The target is a rhodanese domain-containing protein from an Alphaproteobacteria bacterium.

Target sequence: MKFIKPKDLTEKSFILDVREEDEHKEESLEYNHILKPLKTLEPEIFIKEHKLSGDETINIICSSGGRASEAAQMFEKHGYDNVAVVIGGMIEADYEGVPIVRN

Starting nanobody, numbered sequentially along the chain: DVQLVESGGGLVQAGGSLGLSCAASGTLYNVLEMGWYRQAPGKQREMVATSIRPDVLDYADSAKGRFTISRDNAKNTVYLQMNSLKPEDTAVYYCNYLDEDENGEFVQYWGQGTQVTVSS

Backbone model:
């Protein structure tokens, strides 16, 4: 799996948020992203739904990076290796000044 | 040439405590994260606790209130104090460091793991 600093995400990044719905309602990235809680994530279905061919980097974010690493392992186990874990998750994204929506 | 060495694992009765430590040898440049993961037989390795920075800590729900991560950057050492242990905490525990090398490349290092067994 690869790693990316939050500040290197852009509005064009393909972003998968694996946090729970209640965490996401409290705060989320302004950048476009897909919310799919880790417990409901099925990589093969996800890949097909979004027509991912392996050229697209899936940038995976959670609160701190742990759940994102688990999700990255799941993708790799199903043969999708072009995944990047967002270092420090939403905590570091906030700290680094990545645009965040709060409710 | 970086090696992580865990210590402190063992057999303990439910309700007991164990302290794990992980020391690094070799050259590290900029350690961004230190953490503890665990893997039970037949399960995927899961995060237990992560230190994103010395003052920013995160825990899995299963560890909150029972486990404490701490790190000593001067010694490149990370610790996990495990209290109120339960049989479901039985696993091999791995330490993990994320380093940004001199070229700005991110390198993940894993220890070989230490067995924690909690008997009922």
């Amino acid at each position: 799996m690869k790693f990316i600093k939050p500040k290197d995400l852009t509005e064009k990044s393909f972003i998968l948020d694996v946090r729970e719905e209640d965490e996401h309602k409290e705060e989320s990235l302004e950048y476009n992203h897909i919310l799919k809680p880790l417990k409901t994530l099925e990589p093969e279905i996800f890949i097909k739904e979004h027509k991912l061919s392996g050229d697209e980097t899936i940038n995976i974010i959670c609160s701190s990076g742990g759940r994102a690493s688990e999700a990255a392992q799941m993708f790799e186990k199903h043969g999708y290796d072009n995944v990047a874990v967002v270092i420090g998750g939403m905590i570091e994204a906030d700290y680094e000044g990545v645009p965040i929506v709060r409710n | 040439d970086v090696q992580l060495v865990e210590s402190g694992g063992g057999l303990v009765q439910a309700g007991g405590s164990l302290g794990l430590s992980c020391a690094a040898s070799g050259t590290l440049y900029n350690v961004l994260e230190m953490g503890w993961y665990r893997q039970a037989p037949g399960k995927q390795r899961e995060m237990v606790a992560t230190s994103i920075r010395p003052d920013v800590l995160d825990y899995a729900d299963s560890a909150k209130g029972r486990f404490t991560i701490s790190r000593d950057n001067a010694k490149n050492t990370v610790y996990l104090q495990m209290n109120s242990l339960k049989p479901e905490d039985t696993a091999v525990y791995y330490c993990n460091y994320l380093d940004e090398d001199e070229n700005g490349e991110f390198v993940q290092y894993w220890g070989q793991g230490t067995q924690v067994t909690v008997s009922s």

All structures and binding changes here are computed predictions, with no measurement to confirm them.

## Position 56

The binder's Val56, in CDR2, rests against target Ile91. Is p.Val56Ala likely to strengthen binding?

Yes, that is the prediction, and this variant becomes the baseline. Ala56 only grazes Ile91, and binder Ile52 loses contact with target Ser64. These losses do not explain the gain, though a smaller side chain may let the loop settle more comfortably.

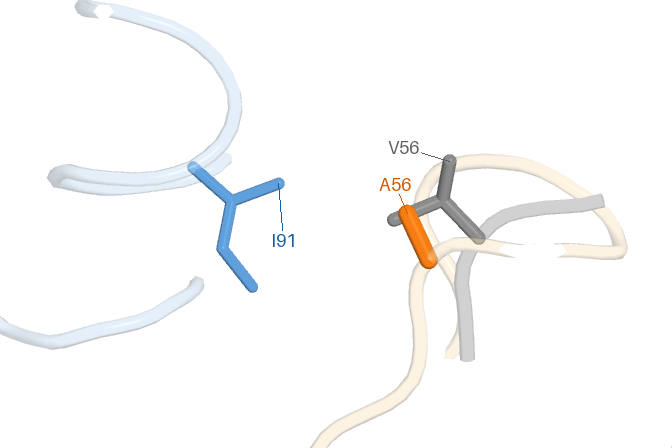
The p.Val56Ala mutation beside target Ile91, with the old side chain gray, the new one orange and the target blue. The close-ups each come from a single predicted structure, whose polar contacts are dashed; the text follows the consensus of the predictions, so the two can differ.

## Position 52

Ile52, in the binder's CDR2, lies against target Gly88 and Glu92. Should we expect p.Ile52Leu to keep, gain or lose binding?

It is likely to lose binding, so the baseline stands. Leu52 still meets Glu92 but gives up Gly88. The two side chains are equal in size and similarly hydrophobic, which suggests that shape matters here.

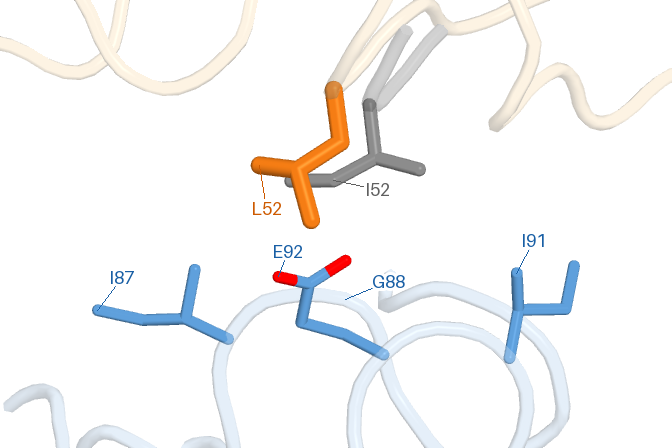
The p.Ile52Leu mutation with target Ile87, Gly88, Ile91 and Glu92.

## Positions 50 and 53

In the same binder loop, Thr50 hydrogen-bonds to target Ser64, while Arg53 forms a salt bridge with target Glu92 and leans on Tyr95. Does binding rise after p.Thr50Asp/p.Arg53Phe?

No, predicted binding falls sharply, and neither mutation is kept. The complex cannot be modelled reliably, so there are no new contacts to inspect. Phenylalanine cannot form a salt bridge, and aspartate may bury a charge, but we cannot separate their effects.

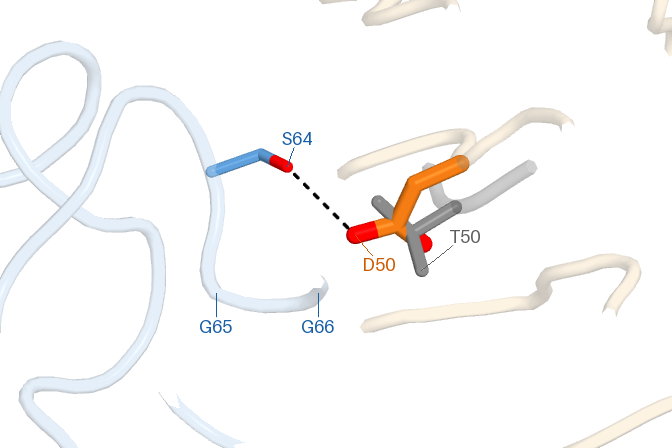
The p.Thr50Asp mutation with target Ser64, Gly65 and Gly66.

## Positions 33 and 52

The binder's Glu33, in CDR1, brushes target Ser64 and Gly65, and its Ile52 contacts target Gly88 and Glu92. Compared with the baseline, does p.Glu33Tyr/p.Ile52Ala improve binding?

No, modelled binding declines, and the baseline stays. Tyr33 only skims target Gly65, Gly66 and Ser69, while Ala52 hardly reaches Ser64 and Gly88. Nearby, binder Thr50 gains contact with target Gly66, and binder Ala56 with target Ile91. Thinner packing at position 52 may outweigh those gains, although the tyrosine could also be responsible.

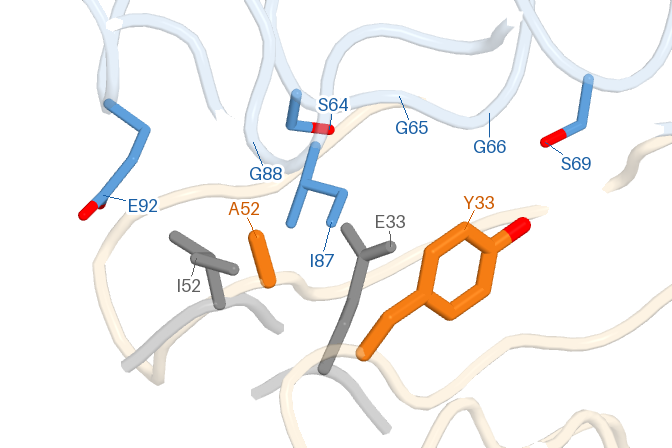
The p.Glu33Tyr/p.Ile52Ala mutations with target Ser64, Gly65, Gly66, Ser69, Gly88 and Glu92.

## Position 52 again

The baseline still has Ile52 against target Gly88 and Glu92. Does p.Ile52Pro affect binding?

It seems to: predicted binding improves, and this variant is the new baseline. Pro52 keeps both contacts and adds target Ile91, while binder Glu33 gains a hydrogen bond to the backbone of target Gly65. The compact ring probably fits this surface better than leucine or alanine, and it may also steady the loop by restricting its backbone.

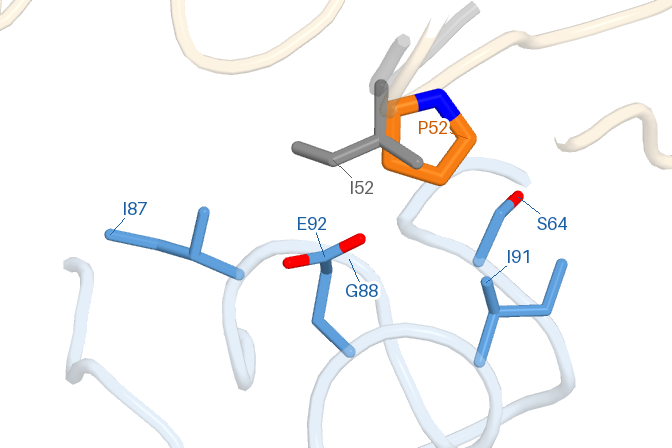
The p.Ile52Pro mutation with target Ser64, Ile87, Gly88, Ile91 and Glu92.

## Position 33

With binder Glu33 now hydrogen-bonded to the backbone of target Gly65, is the charge reversal p.Glu33Arg expected to enhance or reduce affinity?

It is expected to do neither, so Glu33 stays. Arg33 keeps that bond and adds one to target Ser69. In the binder's framework, however, Tyr37 loses target Gly66, and Gln44 loses target Glu70 and Gln73. The gain and losses may cancel, and neither charge seems preferred.

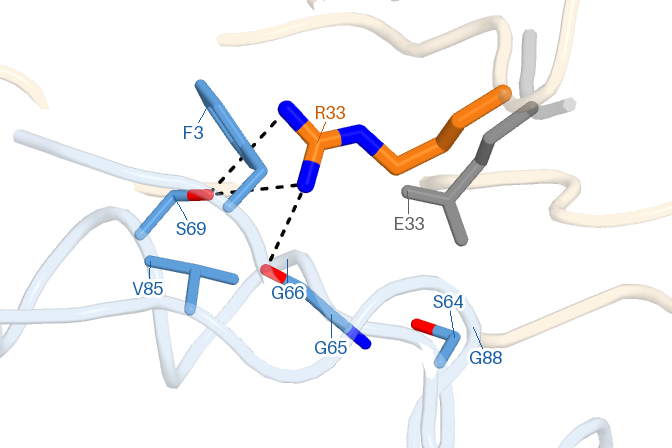
The p.Glu33Arg mutation with target Ser64, Gly65, Gly66 and Ser69.

## Positions 32 and 58

The binder's Leu32, in CDR1, touches target Ile87. Its Asp58, in CDR2, hydrogen-bonds to the backbone and side chain of target Ser64 and forms a salt bridge with Arg67. Is p.Leu32Glu/p.Asp58Glu likely to strengthen binding?

No, it probably weakens it greatly, and the variant is dropped. No dependable bound structure emerges. A charge beside hydrophobic Ile87 could be costly, and the longer acid at position 58 could overshoot Ser64, but neither is tested alone.

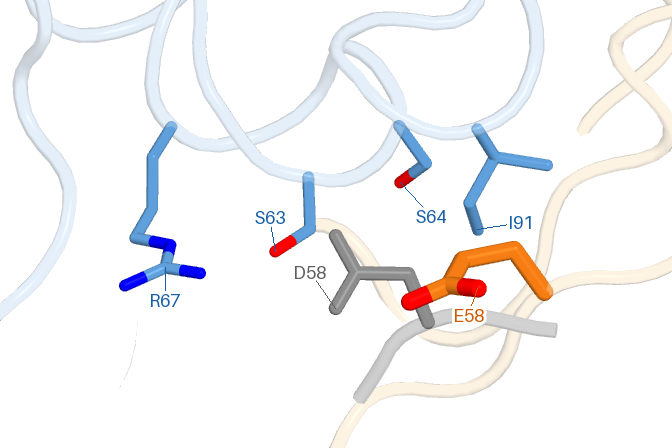
The p.Asp58Glu mutation with target Ser63, Ser64, Arg67 and Ile91.

## Position 53

Binder Arg53 pairs its charge with target Glu92 and lies against Tyr95. Would you expect p.Arg53Trp to keep, gain or lose binding?

A large loss is predicted, so arginine stays. Trp53 finds no lasting contact with the target, and binder Pro52 loses Glu92 as well. Aromatic bulk apparently cannot replace a flexible, positively charged side chain beside this acidic spot on the target's helix.

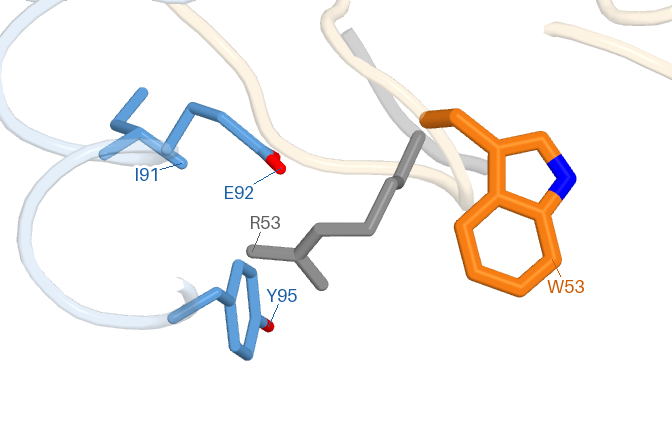
The p.Arg53Trp mutation with target Ile91, Glu92 and Tyr95.

## Positions 33 and 98

The binder's Glu33 bonds to the backbone of target Gly65, and its Leu98, in CDR3, sits against target Phe3 and Ile87. Does binding rise after p.Glu33Leu/p.Leu98Ile?

Yes, computed binding rises, and both mutations join the baseline. Leu33 gives up the hydrogen bond and lightly touches target Ser64, Gly65 and Ile87, while Ile98 retains only Phe3. The contacts do not account for the improvement. Removing a partly buried charge might help, but neither mutation can be credited alone.

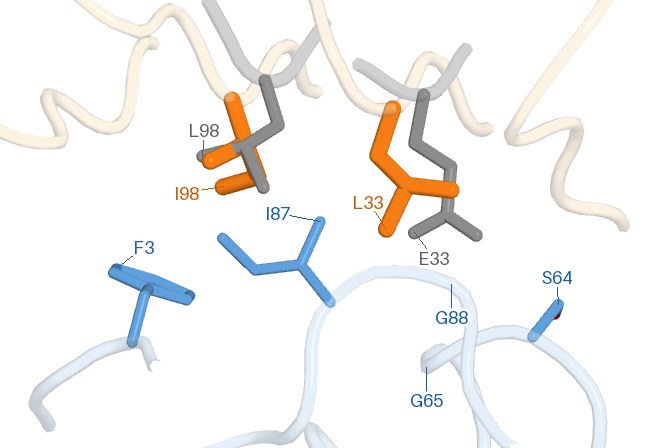
The p.Glu33Leu/p.Leu98Ile mutations with target Phe3, Ser64, Gly65, Ile87 and Gly88.

## Positions 50 and 98

Binder Thr50 hydrogen-bonds to target Ser64, and binder Ile98 meets target Phe3. Does p.Thr50Gly/p.Ile98Lys improve on the baseline?

No, predicted binding declines steeply, and the baseline holds. Gly50 loses the hydrogen bond, though Lys98 still reaches Phe3. Binder Met47 and Pro52 lose packing with target Glu70 and Ser64, respectively, and binder Asp61 loses its salt bridge to target Lys39. A looser CDR2, a charge on a hydrophobic patch, or both may be unsettling the interface.

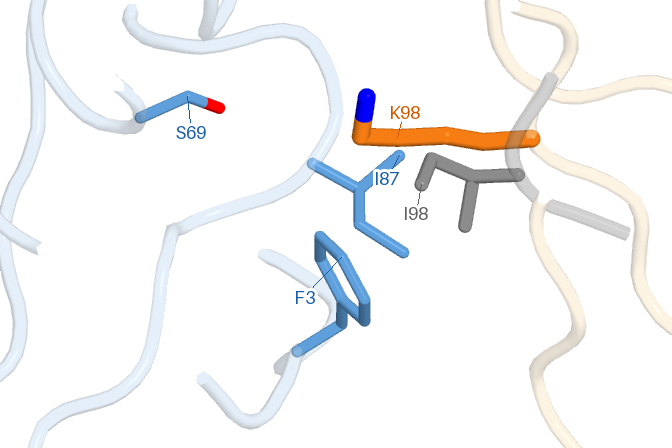
The p.Ile98Lys mutation with target Phe3, Ser69 and Ile87.

## Positions 53 and 98

Binder Arg53 lies along target Glu92 and Tyr95, forming a salt bridge with the former, while binder Ile98 touches target Phe3. Does p.Arg53Lys/p.Ile98Lys affect binding?

It seems to: modelled binding is far weaker, and the variant is set aside. Lys53 preserves the salt bridge and the Tyr95 contact, and Lys98 still meets Phe3. Yet binder positions 52 and 53 lose their packing against Glu92, and binder Phe106 loses target Ile87. Both variants carrying Lys98 fare badly, which casts suspicion on that charge without isolating it.

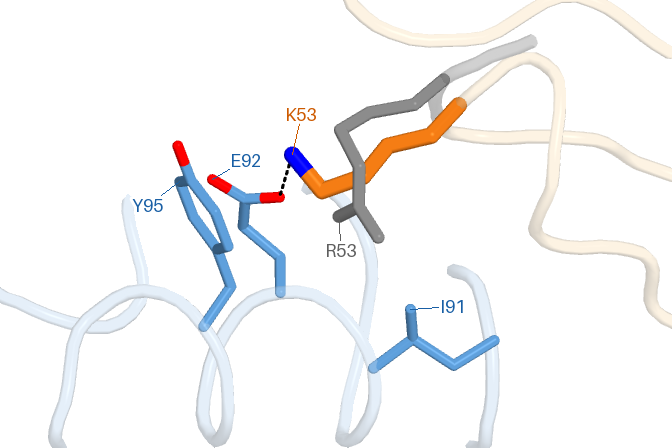
The p.Arg53Lys mutation with target Ile91, Glu92 and Tyr95.

## Positions 33 and 106

The binder's Leu33 grazes target Ser64, Gly65 and Ile87, and its Phe106, in CDR3, nestles against target Phe3, Lys5 and Ile87. Is p.Leu33Ile/p.Phe106Tyr expected to enhance or reduce affinity?

It is expected to reduce it greatly, so the baseline is unchanged. Ile33 presses against Ile87 and Tyr106 keeps the ring's partners, but binder Glu100 loses its salt bridge to target Lys5, and binder Pro52 loses target Gly88. Either isoleucine's branch near the backbone or tyrosine's hydroxyl could be shifting the fit.

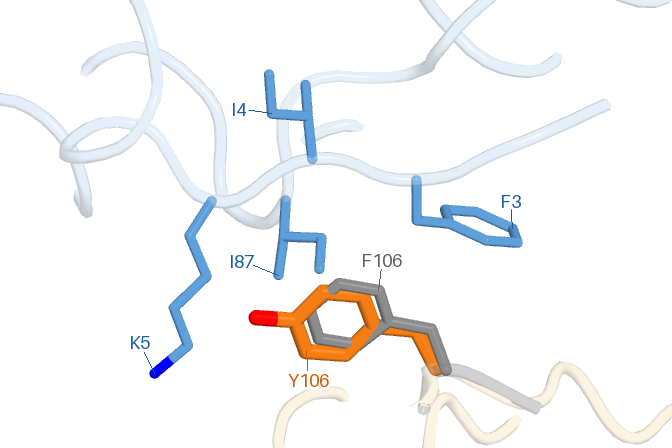
The p.Phe106Tyr mutation with target Phe3, Ile4, Lys5 and Ile87.

## Positions 53 and 108

Binder Arg53 engages target Glu92 and Tyr95, and binder Gln108, in CDR3, rests on target Phe3. Is p.Arg53Phe/p.Gln108Asp likely to strengthen binding?

No, it probably weakens it severely, and both mutations are discarded. Asp108 still contacts Phe3, but Phe53 only brushes Glu92, from which binder Pro52 also parts. The missing salt bridge is a plausible cause, as with tryptophan at position 53, though the aspartate may contribute.

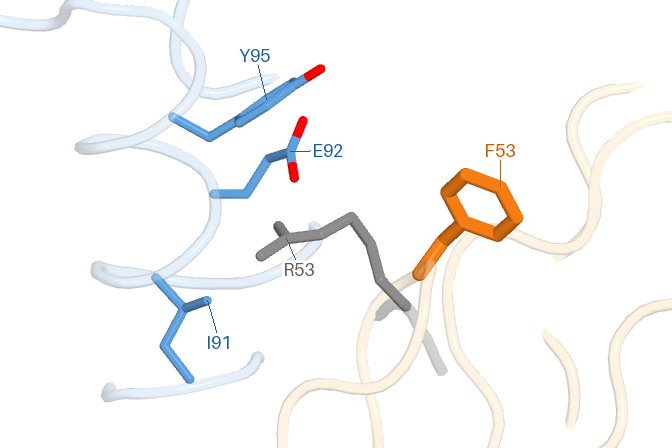
The p.Arg53Phe mutation with target Ile91, Glu92 and Tyr95.

## Position 58

Binder Asp58 fits against target Ser64, hydrogen-bonding to its backbone and side chain. Should p.Asp58Ser keep, gain or lose binding?

It is predicted to lose a great deal, so aspartate stays. Ser58 retains only the bond to the side chain. Binder Pro52 also loses Ser64, and the salt bridge from binder Asp61 to target Lys39 disappears. Aspartate's reach and charge seem to anchor this target loop in a way that a short, neutral side chain cannot.

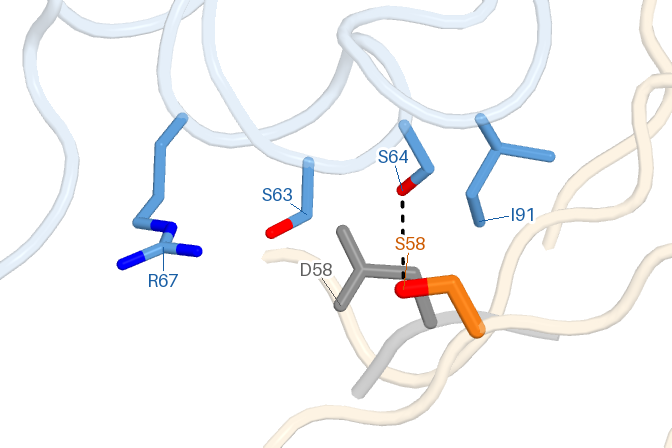
The p.Asp58Ser mutation with target Ser63, Ser64, Arg67 and Ile91.

## Position 106

Binder Phe106 contacts target Phe3, Lys5 and Ile87. Compared with the baseline, does p.Phe106Tyr on its own improve binding?

No, predicted binding is on a par, and phenylalanine is retained. Tyr106 keeps the same partners, while binder Leu32 gains target Lys5 and binder Pro52 loses target Ser64. The hydroxyl appears to be tolerated, so the large loss with p.Leu33Ile/p.Phe106Tyr probably comes from Ile33, alone or in combination with the tyrosine.

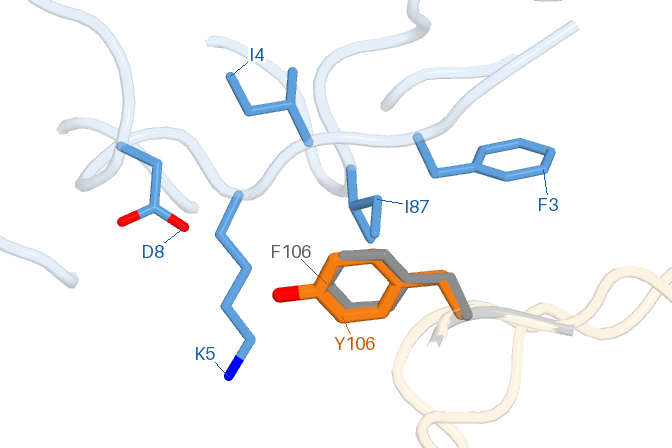
The p.Phe106Tyr mutation with target Phe3, Ile4, Lys5, Asp8 and Ile87.

## Position 106 again

The baseline's Phe106 still sits among target Phe3, Lys5 and Ile87. Is p.Phe106Trp expected to enhance or reduce affinity?

A large reduction is expected, and the mutation is not kept. Trp106 holds those contacts and adds target Ile4. Across the interface, however, binder Met47 loses packing with target Glu70, as do binder Pro52 and Arg53 with target Glu92. The larger ring may gain its local contact by tilting the whole binder.

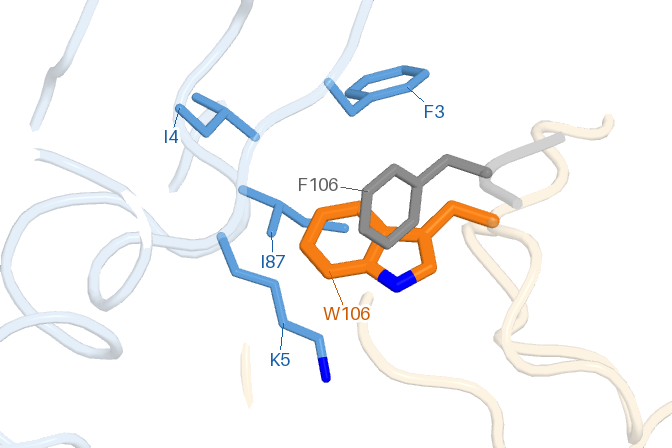
The p.Phe106Trp mutation with target Phe3, Ile4, Lys5 and Ile87.

## What does this target want from a binder?

The best design carries p.Glu33Leu/p.Ile52Pro/p.Val56Ala/p.Leu98Ile. It is predicted to bind far better than the starting nanobody, and its interface is modelled with confidence.

Final sequence: DVQLVESGGGLVQAGGSLGLSCAASGTLYNVLLMGWYRQAPGKQREMVATSPRPDALDYADSAKGRFTISRDNAKNTVYLQMNSLKPEDTAVYYCNYIDEDENGEFVQYWGQGTQVTVSS

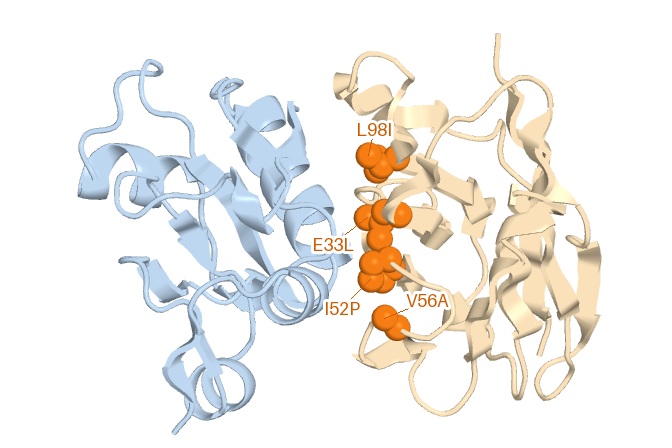
The whole final complex, with the target pale blue, the binder pale orange and the side chains that differ from the start as orange spheres.

In the binder's CDR2, the predictions favor polar anchors with compact neighbors: Arg53 against target Glu92 and Tyr95, Asp58 and Thr50 bonded to target Ser64, proline at 52 and a small alanine at 56.

At the target's Phe3 and Ile87 patch, they favor hydrophobic binder residues: Leu32, Ile98 together with Leu33, and phenylalanine or tyrosine at 106. Binder Gln108 also meets Phe3. Around these, the model retains salt bridges from binder Glu100 and Asp61 to target Lys5 and Lys39, respectively, and sets framework Tyr37, Gln44 and Met47 against the target helix around Glu70.

The predictions argue against tryptophan at binder positions 53 or 106, leucine at 52 and serine at 58. Less certainly, because the evidence comes from paired mutations, they also disfavor Ile33 and new charges at 32, 50, 98 or 108. Overall, they favor side chains that leave the existing anchors seated over those that merely add a local contact.